Nanobody mutations against an Aquitalea ABC-type transport auxiliary lipoprotein

The target is the ABC-type transport auxiliary lipoprotein component domain-containing protein from Aquitalea.

Target sequence: MKMRNLARGMCLCAVLLTACTSVPSRFYQLQATSMPGQNQRPGAVLLVEQVTLPAGMDRPQLLLENAEGRPQLQEQDYWTASLSRLLTQAVAGNLAAQLGLSTIYAAPQLSLGRTDLSLQLDIREFRLRHGQGASLAAAWRLVQSASHKVLLQGYFNQQQAVTVPGNAALVAAQQQLLDALSRQIGTEMAAHPDYLHPAA

Starting nanobody, numbered sequentially along the chain: QVQLQESGGGLVQAGGSLRLSCAASGSVFSNAIMTWYRQAPGKQREWVATMVSPRLKEYASSVEGRFTLSRDNAKNTVYLQMNSLKPEDTAVYYCNLQQIGSNYWGQGTQVTVSS

Folding the sequences together gives this model.
């Protein structure tokens, strides 16, 4: 009884172990697509606050809409970090490159002292739609930290069609939209150099 | 704003190889997506391969393992190395470049694979 039961148990475990082989997970990133140049200089200390997302979006897996428009969680496809963190870092990096400022930081920044400016982003739409493309909508505000005064605000709402199959092309389209959002914000900020380089 | 120029097509026997080039000029963004499509006579255009980023490439199942994308970043040129060519690969091959708000097409290059 003991030896025969052990042999059966070992065979069952071996079969279960071979049945556990699965397709490897895929990982996707959103990031700053512009690298800071050699002419970065200090200015106003700007903190890009952690981006807020619609409910249900801040999960590790990609969320796609299928051809019927139904949300489907992609069990084999993951963000490399939390989506809010990826977006926060990408915007901060893109703005630093666009504005030529070395003093733009992404939250969280525990070693950062007082800030002069705070950028707040509220993502209203972040969609990956199979067979259609990506869409991004965001409201944003540039706030003076000491007074809490809103200095600038804007709204971004764009879509990027993608007919190429696969999740990678949808994520790349979101990267294009994120870069366009960053460019809009940076262009508005660049029109007010007094905010970025306050007089001593 | 962006112009695309394909080259490298021609006549080849089955089992042979060709290398297609797609050179992009003008204001090309670093996040641009470059894609090869092909269209055989009497058929709809079909997706072949996409360079999503320099490190991320996607292939149609009909060409995977035979076709390889590569990129020359300094020249904004994407290459499609086509090995083990079959008569069903005969088509006009088109290069496409997609960047935000814009979609550019080359004029195409003919690939003919004889049996």
């Amino acid at each position: 009884m003991k030896m025969r039961n052990l042999a059966r148990g070992m065979c069952l475990c071996a079969v279960l172990l071979t049945a556990c082989t699965s397709v490897p997970s895929r990982f996707y990133q959103l990031q700053a697509t512009s690298m800071p140049g050699q002419n970065q200089r200090p200015g106003a200390v700007l903190l890009v606050e952690q981006v807020t997302l619609p409910a249900g979006m801040d999960r590790p897996q990609l969320l796609l809409e299928n051809a019927e428009g139904r949300p489907q969680l992609q069990e084999q496809d993951y963000w490399t970090a939390s989506l809010s963190r990826l977006l926060t870092q990408a915007v901060a990096g893109n703005l630093a490159a666009q504005l030529g400022l070395s003093t733009i930081y992404a939250a969280p920044q525990l070693s950062l002292g007082r800030t002069d400016l705070s950028l707040q982003l509220d993502i209203r739409e972040f969609r990956l739609r199979h067979g259609q493309g990506a869409s991004l909508a965001a409201a944003w505000r540039l706030v003076q930290s000491a007074s809490h005064k809103v200095l600038l605000q804007g709204y971004f709402n764009q879509q990027q069609a993608v007919t190429v199959p696969g999740n990678a092309a949808l994520v790349a389209a979101q990267q294009q939209l994120l870069d366009a959002l960053s460019r809009q914000i940076g262009t508005e900020m660049a029109a007010h150099p007094d905010y970025l380089h306050p007089a001593a | 704003q962006v112009q695309l120029q394909e080259s490298g097509g021609g006549l080849v026997q089955a089992g042979g190889s060709l290398r297609l080039s797609c050179a992009a000029s003008g204001s090309v963004f670093s996040n641009a997506i470059m894609t090869w499509y092909r269209q055989a006579p009497g058929k709809q255009r079909e997706w072949v391969a996409t360079m999503v980023s320099p490190r991320l490439k996607e292939y149609a199942s009909s060409v995977e393992g035979r076709f390889t994308l590569s990129r020359d970043n300094a020249k904004n040129t994407v290459y499609l190395q086509m090995n083990s060519l079959k008569p069903e690969d005969t088509a006009v091959y088109y290069c496409n470049l997609q960047q935000i708000g814009s979609n550019y097409w080359g004029q195409g290059t003919q690939v003919t694979v004889s049996s």

None of these binders was made or tested, so all structures and binding effects are predictions.

The first mutant is A32Q/Q99N/I100N. In the binder's CDR3, I100 rests against target Q160 and L177, while Q99 grazes target Q160 and Q176, and A32 in CDR1 grazes that same Q176. The modelled interface deteriorates sharply, leaving no reliable binding mode. Putting a polar amide against a leucine is a plausible cause, though the three mutations cannot be separated.

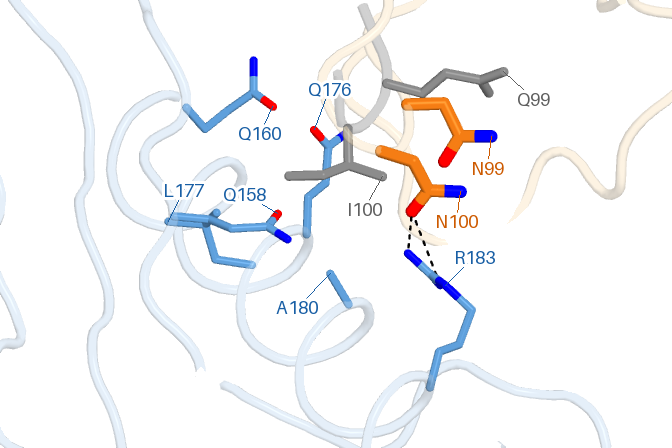
I100N and Q99N near target Q160, Q176 and L177, with old side chains gray, new ones orange and target residues blue. The close-ups each come from a single predicted structure, whose polar contacts are dashed; the discussion ignores those that don't recur across predictions.

E58D/I100L, also made from the starting design, changes the same isoleucine along with CDR2 residue E58, which only brushes target A168. This pair is predicted to strengthen binding and becomes the current lead. D58 forms a salt bridge with target R26, and L100 keeps the isoleucine's contacts while adding packing and a backbone hydrogen bond to target Q176. Binder I33, V52 and L56 also gain contacts with target A169, A172 and Y28, respectively. Both mutations preserve side-chain chemistry, so the gain probably comes from shape and reach.

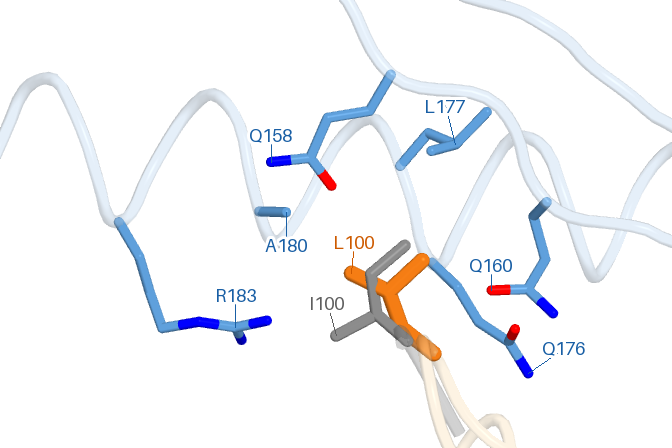
I100L beside target Q160, Q176 and L177.

I33R replaces a CDR1 isoleucine that lies against A169 and A172 on a target helix. The modelled interaction gets much weaker, and no dependable complex emerges. The two alanines offer a small nonpolar surface, which likely cannot accommodate a long, charged side chain.

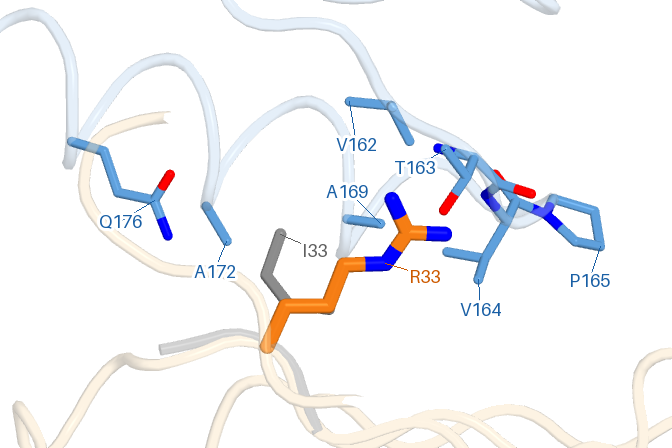
I33R laid onto the earlier design's pose, near target A169 and A172.

Next is N31S/K57Q/N103D. Binder N31 contacts target Q175 and Q176 and hydrogen-bonds to D179, whereas binder K57 skims target R26 and binder N103 has no stable partner. The mutant outperforms the current lead in silico, and all three mutations carry forward. S31 loses the D179 bond but retains Q175 packing and a backbone hydrogen bond to Q176, and Q57 gains a backbone hydrogen bond to R26. Removing a positive charge beside that arginine may help, although nothing isolates the effect.

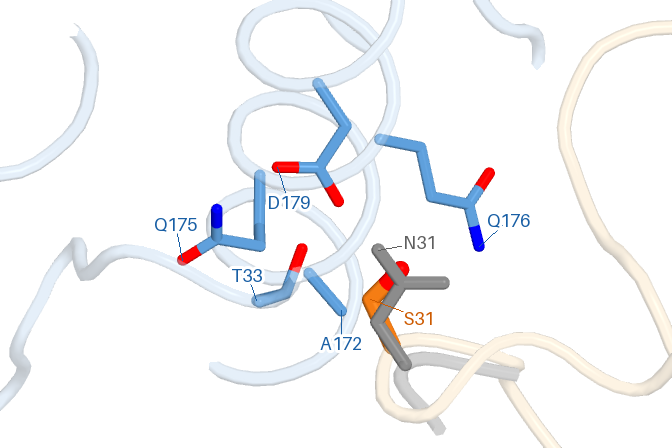
N31S near target Q175, Q176 and D179.

F29H/V52Y/L100F alters all three binder loops. F29 has no lasting target contact, V52 sits on target A168, A169 and A172, and L100 engages target Q160, Q176 and L177. The combination is predicted to impair binding severely, with no convincing placement of the nanobody. The aromatic rings at 52 and 100 may be too bulky for sites that suit aliphatic residues.

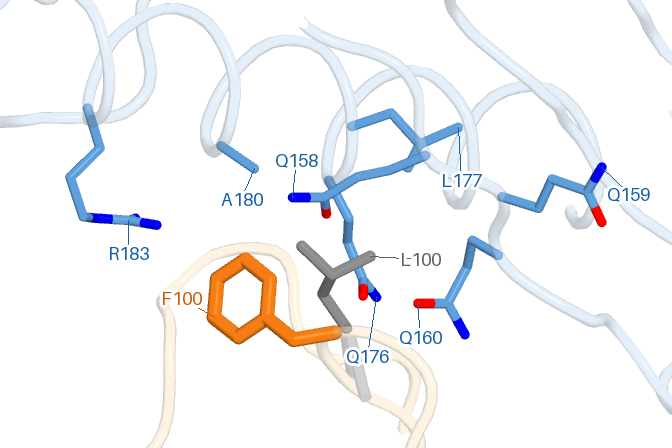
L100F next to target Q160, Q176 and L177.

F29Q/S30D/I33A stays within CDR1, where F29 lacks a steady partner, S30 grazes target T33, and I33 covers target A169 and A172. Here the modelled interaction gets weaker. Q29 and D30 add no contacts of their own, A33 hardly reaches the helix, and binder V52 loses target A169. Lost packing at 33 seems the likeliest cost, despite gains such as a hydrogen bond from binder S31 to target D179.

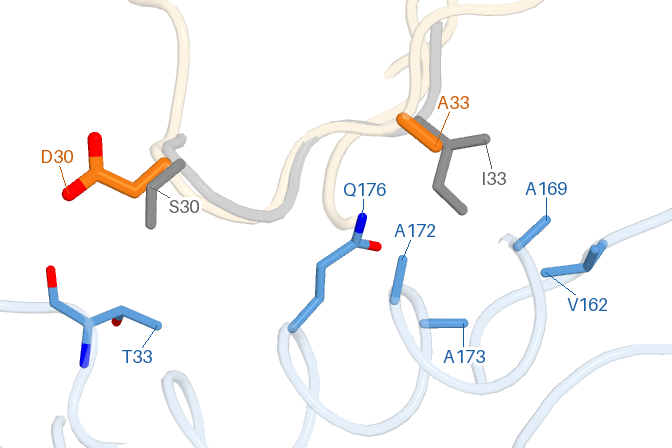
I33A and S30D with target T33, A169 and A172.

S30A/T50F changes two lightly engaged binder residues, S30 near target T33 and T50 of CDR2 near target V164. It underperforms the current lead in silico. A30 now settles against T33, and F50 against target V164, A168 and A169, but binder I33 loses target A169 and binder V52 loses target A168. The ring may be gaining its contacts by displacing its neighbours.

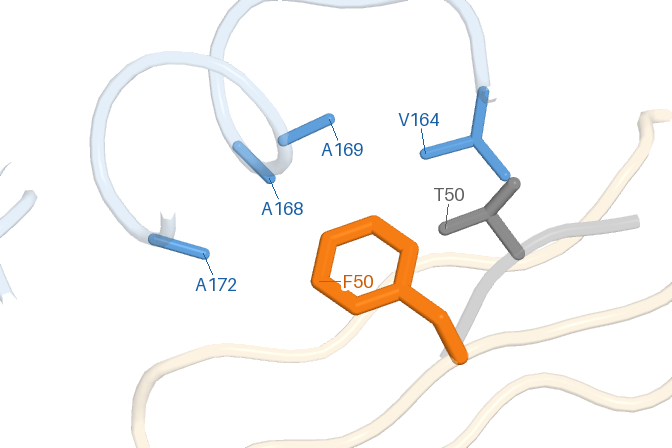
T50F beside target V164, A168 and A169.

F29S, on its own, replaces the CDR1 phenylalanine that makes no consistent contact with the target. It is predicted to improve binding and joins the current lead. S29 makes no consistent contact either, so the contacts do not explain the gain. An effect on loop conformation is one possibility.

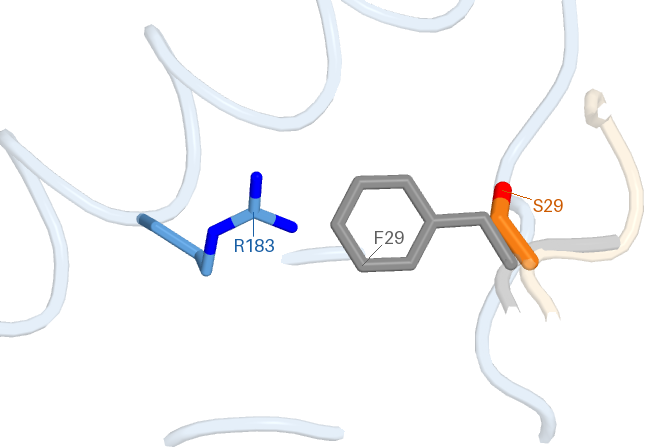
F29S with target R183.

D58Q swaps the binder aspartate that pairs with target R26 for a longer, neutral amide. The modelled interface deteriorates drastically, and the nanobody no longer has a well-defined position. This single mutation shows how much the current lead depends on D58, probably through its salt bridge. The original glutamate did not make that bridge, which suggests that length matters alongside charge.

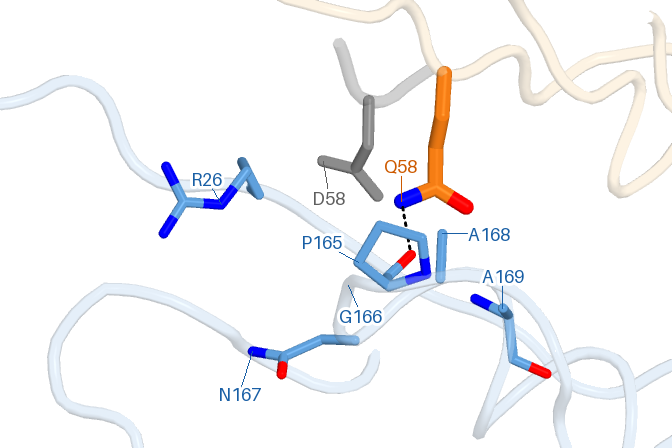
D58Q near target R26 and A168.

In I33L/L56N/Q57M, the outgoing binder residues are I33 on target A169 and A172, L56 on target R26 and Y28, and Q57 with its backbone hydrogen bond to R26. The mutant is predicted to weaken binding greatly. L33 still meets both alanines, but N56 keeps only glancing contacts, M57 has no stable ones, and binder L100 loses its backbone bond to target Q176. A looser hold around R26 may contribute, though any of the three mutations could be responsible.

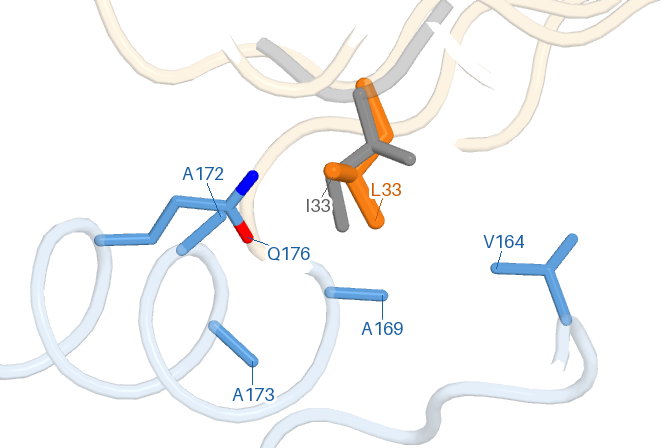
I33L facing target A169, A172 and Q176.

S31K/A32V enlarges two CDR1 residues. S31 touches target Q175 and makes a backbone hydrogen bond to target Q176, which A32 only brushes. The modelled interaction gets weaker. K31 keeps its backbone bond but lies against target T33 instead of Q175, V32 gains nothing, and binder L100 loses its bond to Q176. The extra bulk may shift how the loops sit on the helix.

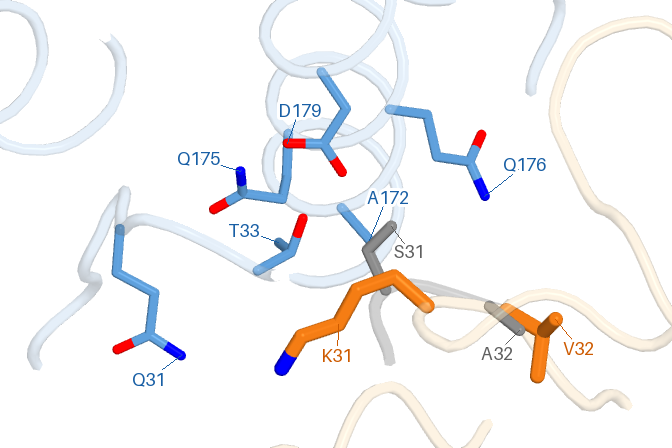
S31K and A32V near target T33, Q175 and Q176.

T35I changes a binder threonine that just reaches target V164. Predicted binding is essentially unchanged, and the current lead keeps T35. I35 packs against V164, and binder S30 and S31 gain hydrogen bonds to the target's T33 backbone and D179, respectively. The bond from binder L100 to target Q176 disappears, however, so gains and losses may cancel.

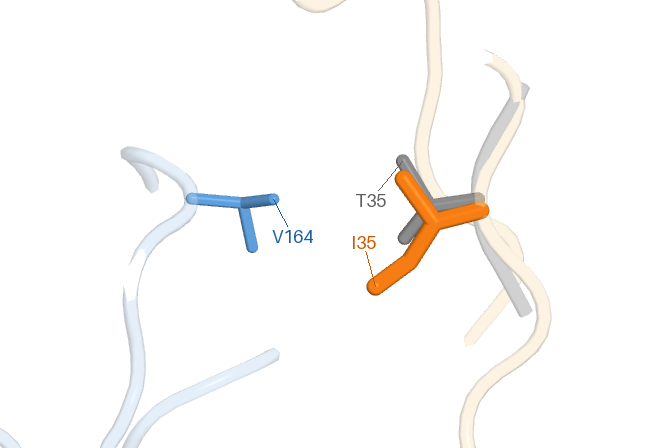
T35I beside target V164.

I33L now comes alone, replacing the isoleucine on target A169 and A172 with its isomer. It underperforms in silico by a wide margin. Leucine touches the same alanines, yet binder V52 loses target A172 and binder L100 loses its backbone bond to target Q176. Isoleucine's beta-branched shape probably helps seat the neighbouring loops. Since this mutation is enough for a large loss, the earlier I33L/L56N/Q57M result says little about positions 56 and 57.

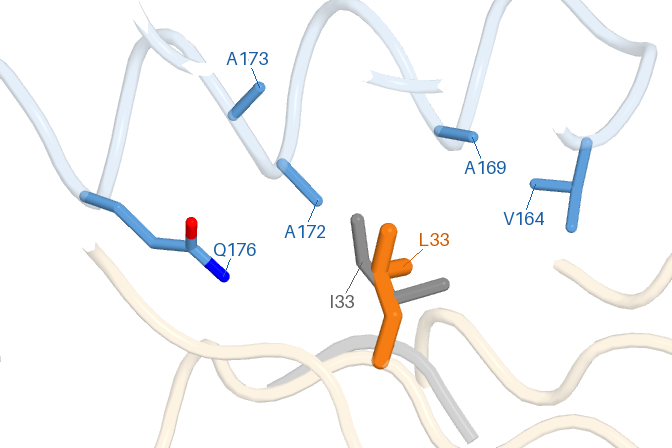
I33L among target V164, A169, A172 and Q176.

T50W/D58E/L100Q changes binder T50 at the edge of target V164, binder D58 in its bridge to target R26, and binder L100 on target Q160, Q176 and L177. The modelled interaction becomes far weaker, with no trustworthy arrangement of the two proteins. Crowding at 50, an overlong acid at 58 and polarity at 100 are all plausible causes.

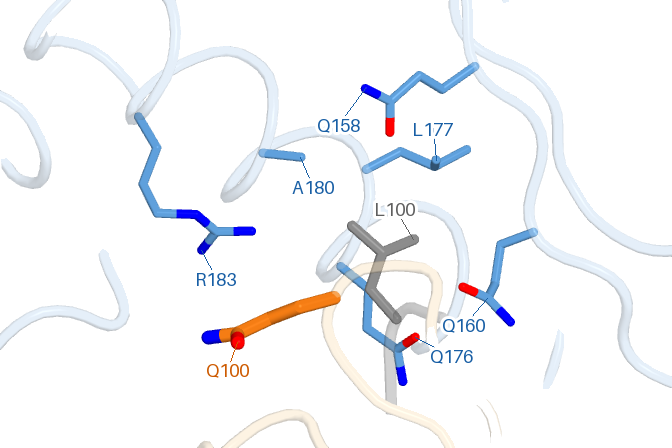
L100Q near target Q160, Q176 and L177.

Q57I/Q99V/L100I puts beta-branched residues at three binder positions. Q57 and L100 make backbone hydrogen bonds to target R26 and Q176, respectively, while Q99 skims target Q160 and Q176. These mutations are predicted to impair binding heavily. Both hydrogen bonds vanish, V99 remains marginal, and I100 contacts Q176 and L177 but no longer Q160. Branching close to the main chain may disturb the backbone geometry those bonds need.

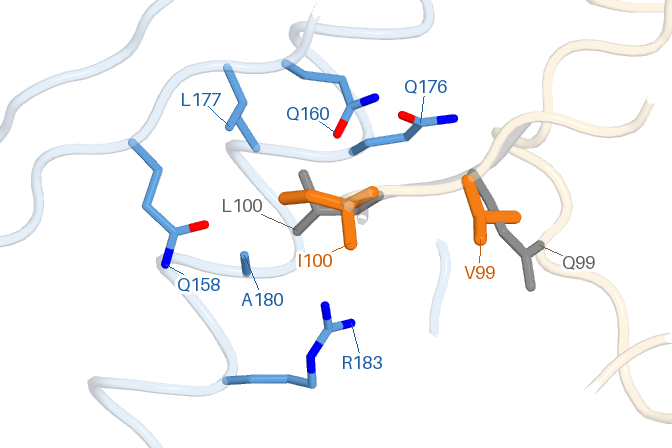
L100I and Q99V beside target Q160, Q176 and L177.

The best design overall carries F29S/N31S/K57Q/E58D/I100L/N103D. It far outperforms the starting nanobody in silico, and its interface is confidently predicted.

Final sequence: QVQLQESGGGLVQAGGSLRLSCAASGSVSSSAIMTWYRQAPGKQREWVATMVSPRLQDYASSVEGRFTLSRDNAKNTVYLQMNSLKPEDTAVYYCNLQQLGSDYWGQGTQVTVSS

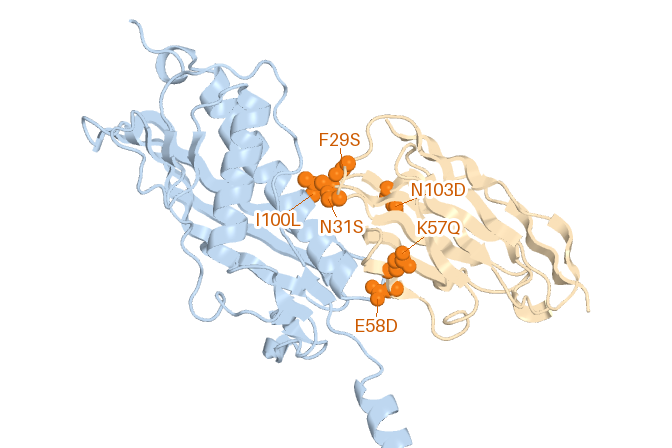
The whole final complex, with the target pale blue, the binder pale orange and side chains that differ from the start as orange spheres.

The predictions favor a binder that covers the target's alanine-rich helix face (A168, A169 and A172) with closely fitting aliphatic side chains, namely isoleucine at 33 and valine at 52. Beside these, framework W47 covers target V164 and P165. Target R26 is best served by a short acid, aspartate at binder position 58, accompanied by a backbone hydrogen bond from Q57 and by L56 lying against target R26 and Y28.

In CDR3, the favored designs have leucine at 100 against target Q160, Q176 and L177. Backbone hydrogen bonds link binder S31, Q98 and L100 to target Q176, and binder G101 to target Q160. Serine suits binder position 31 and is also preferred to phenylalanine at 29, away from direct contact.

The clearest things to avoid are arginine or even leucine at 33, and glutamine at 58. Combined mutations also argue, less directly, against aromatics at 50, 52 or 100 and polar residues at 100. Added contacts bring no predicted benefit in the mutants that lose the backbone bond between binder L100 and target Q176.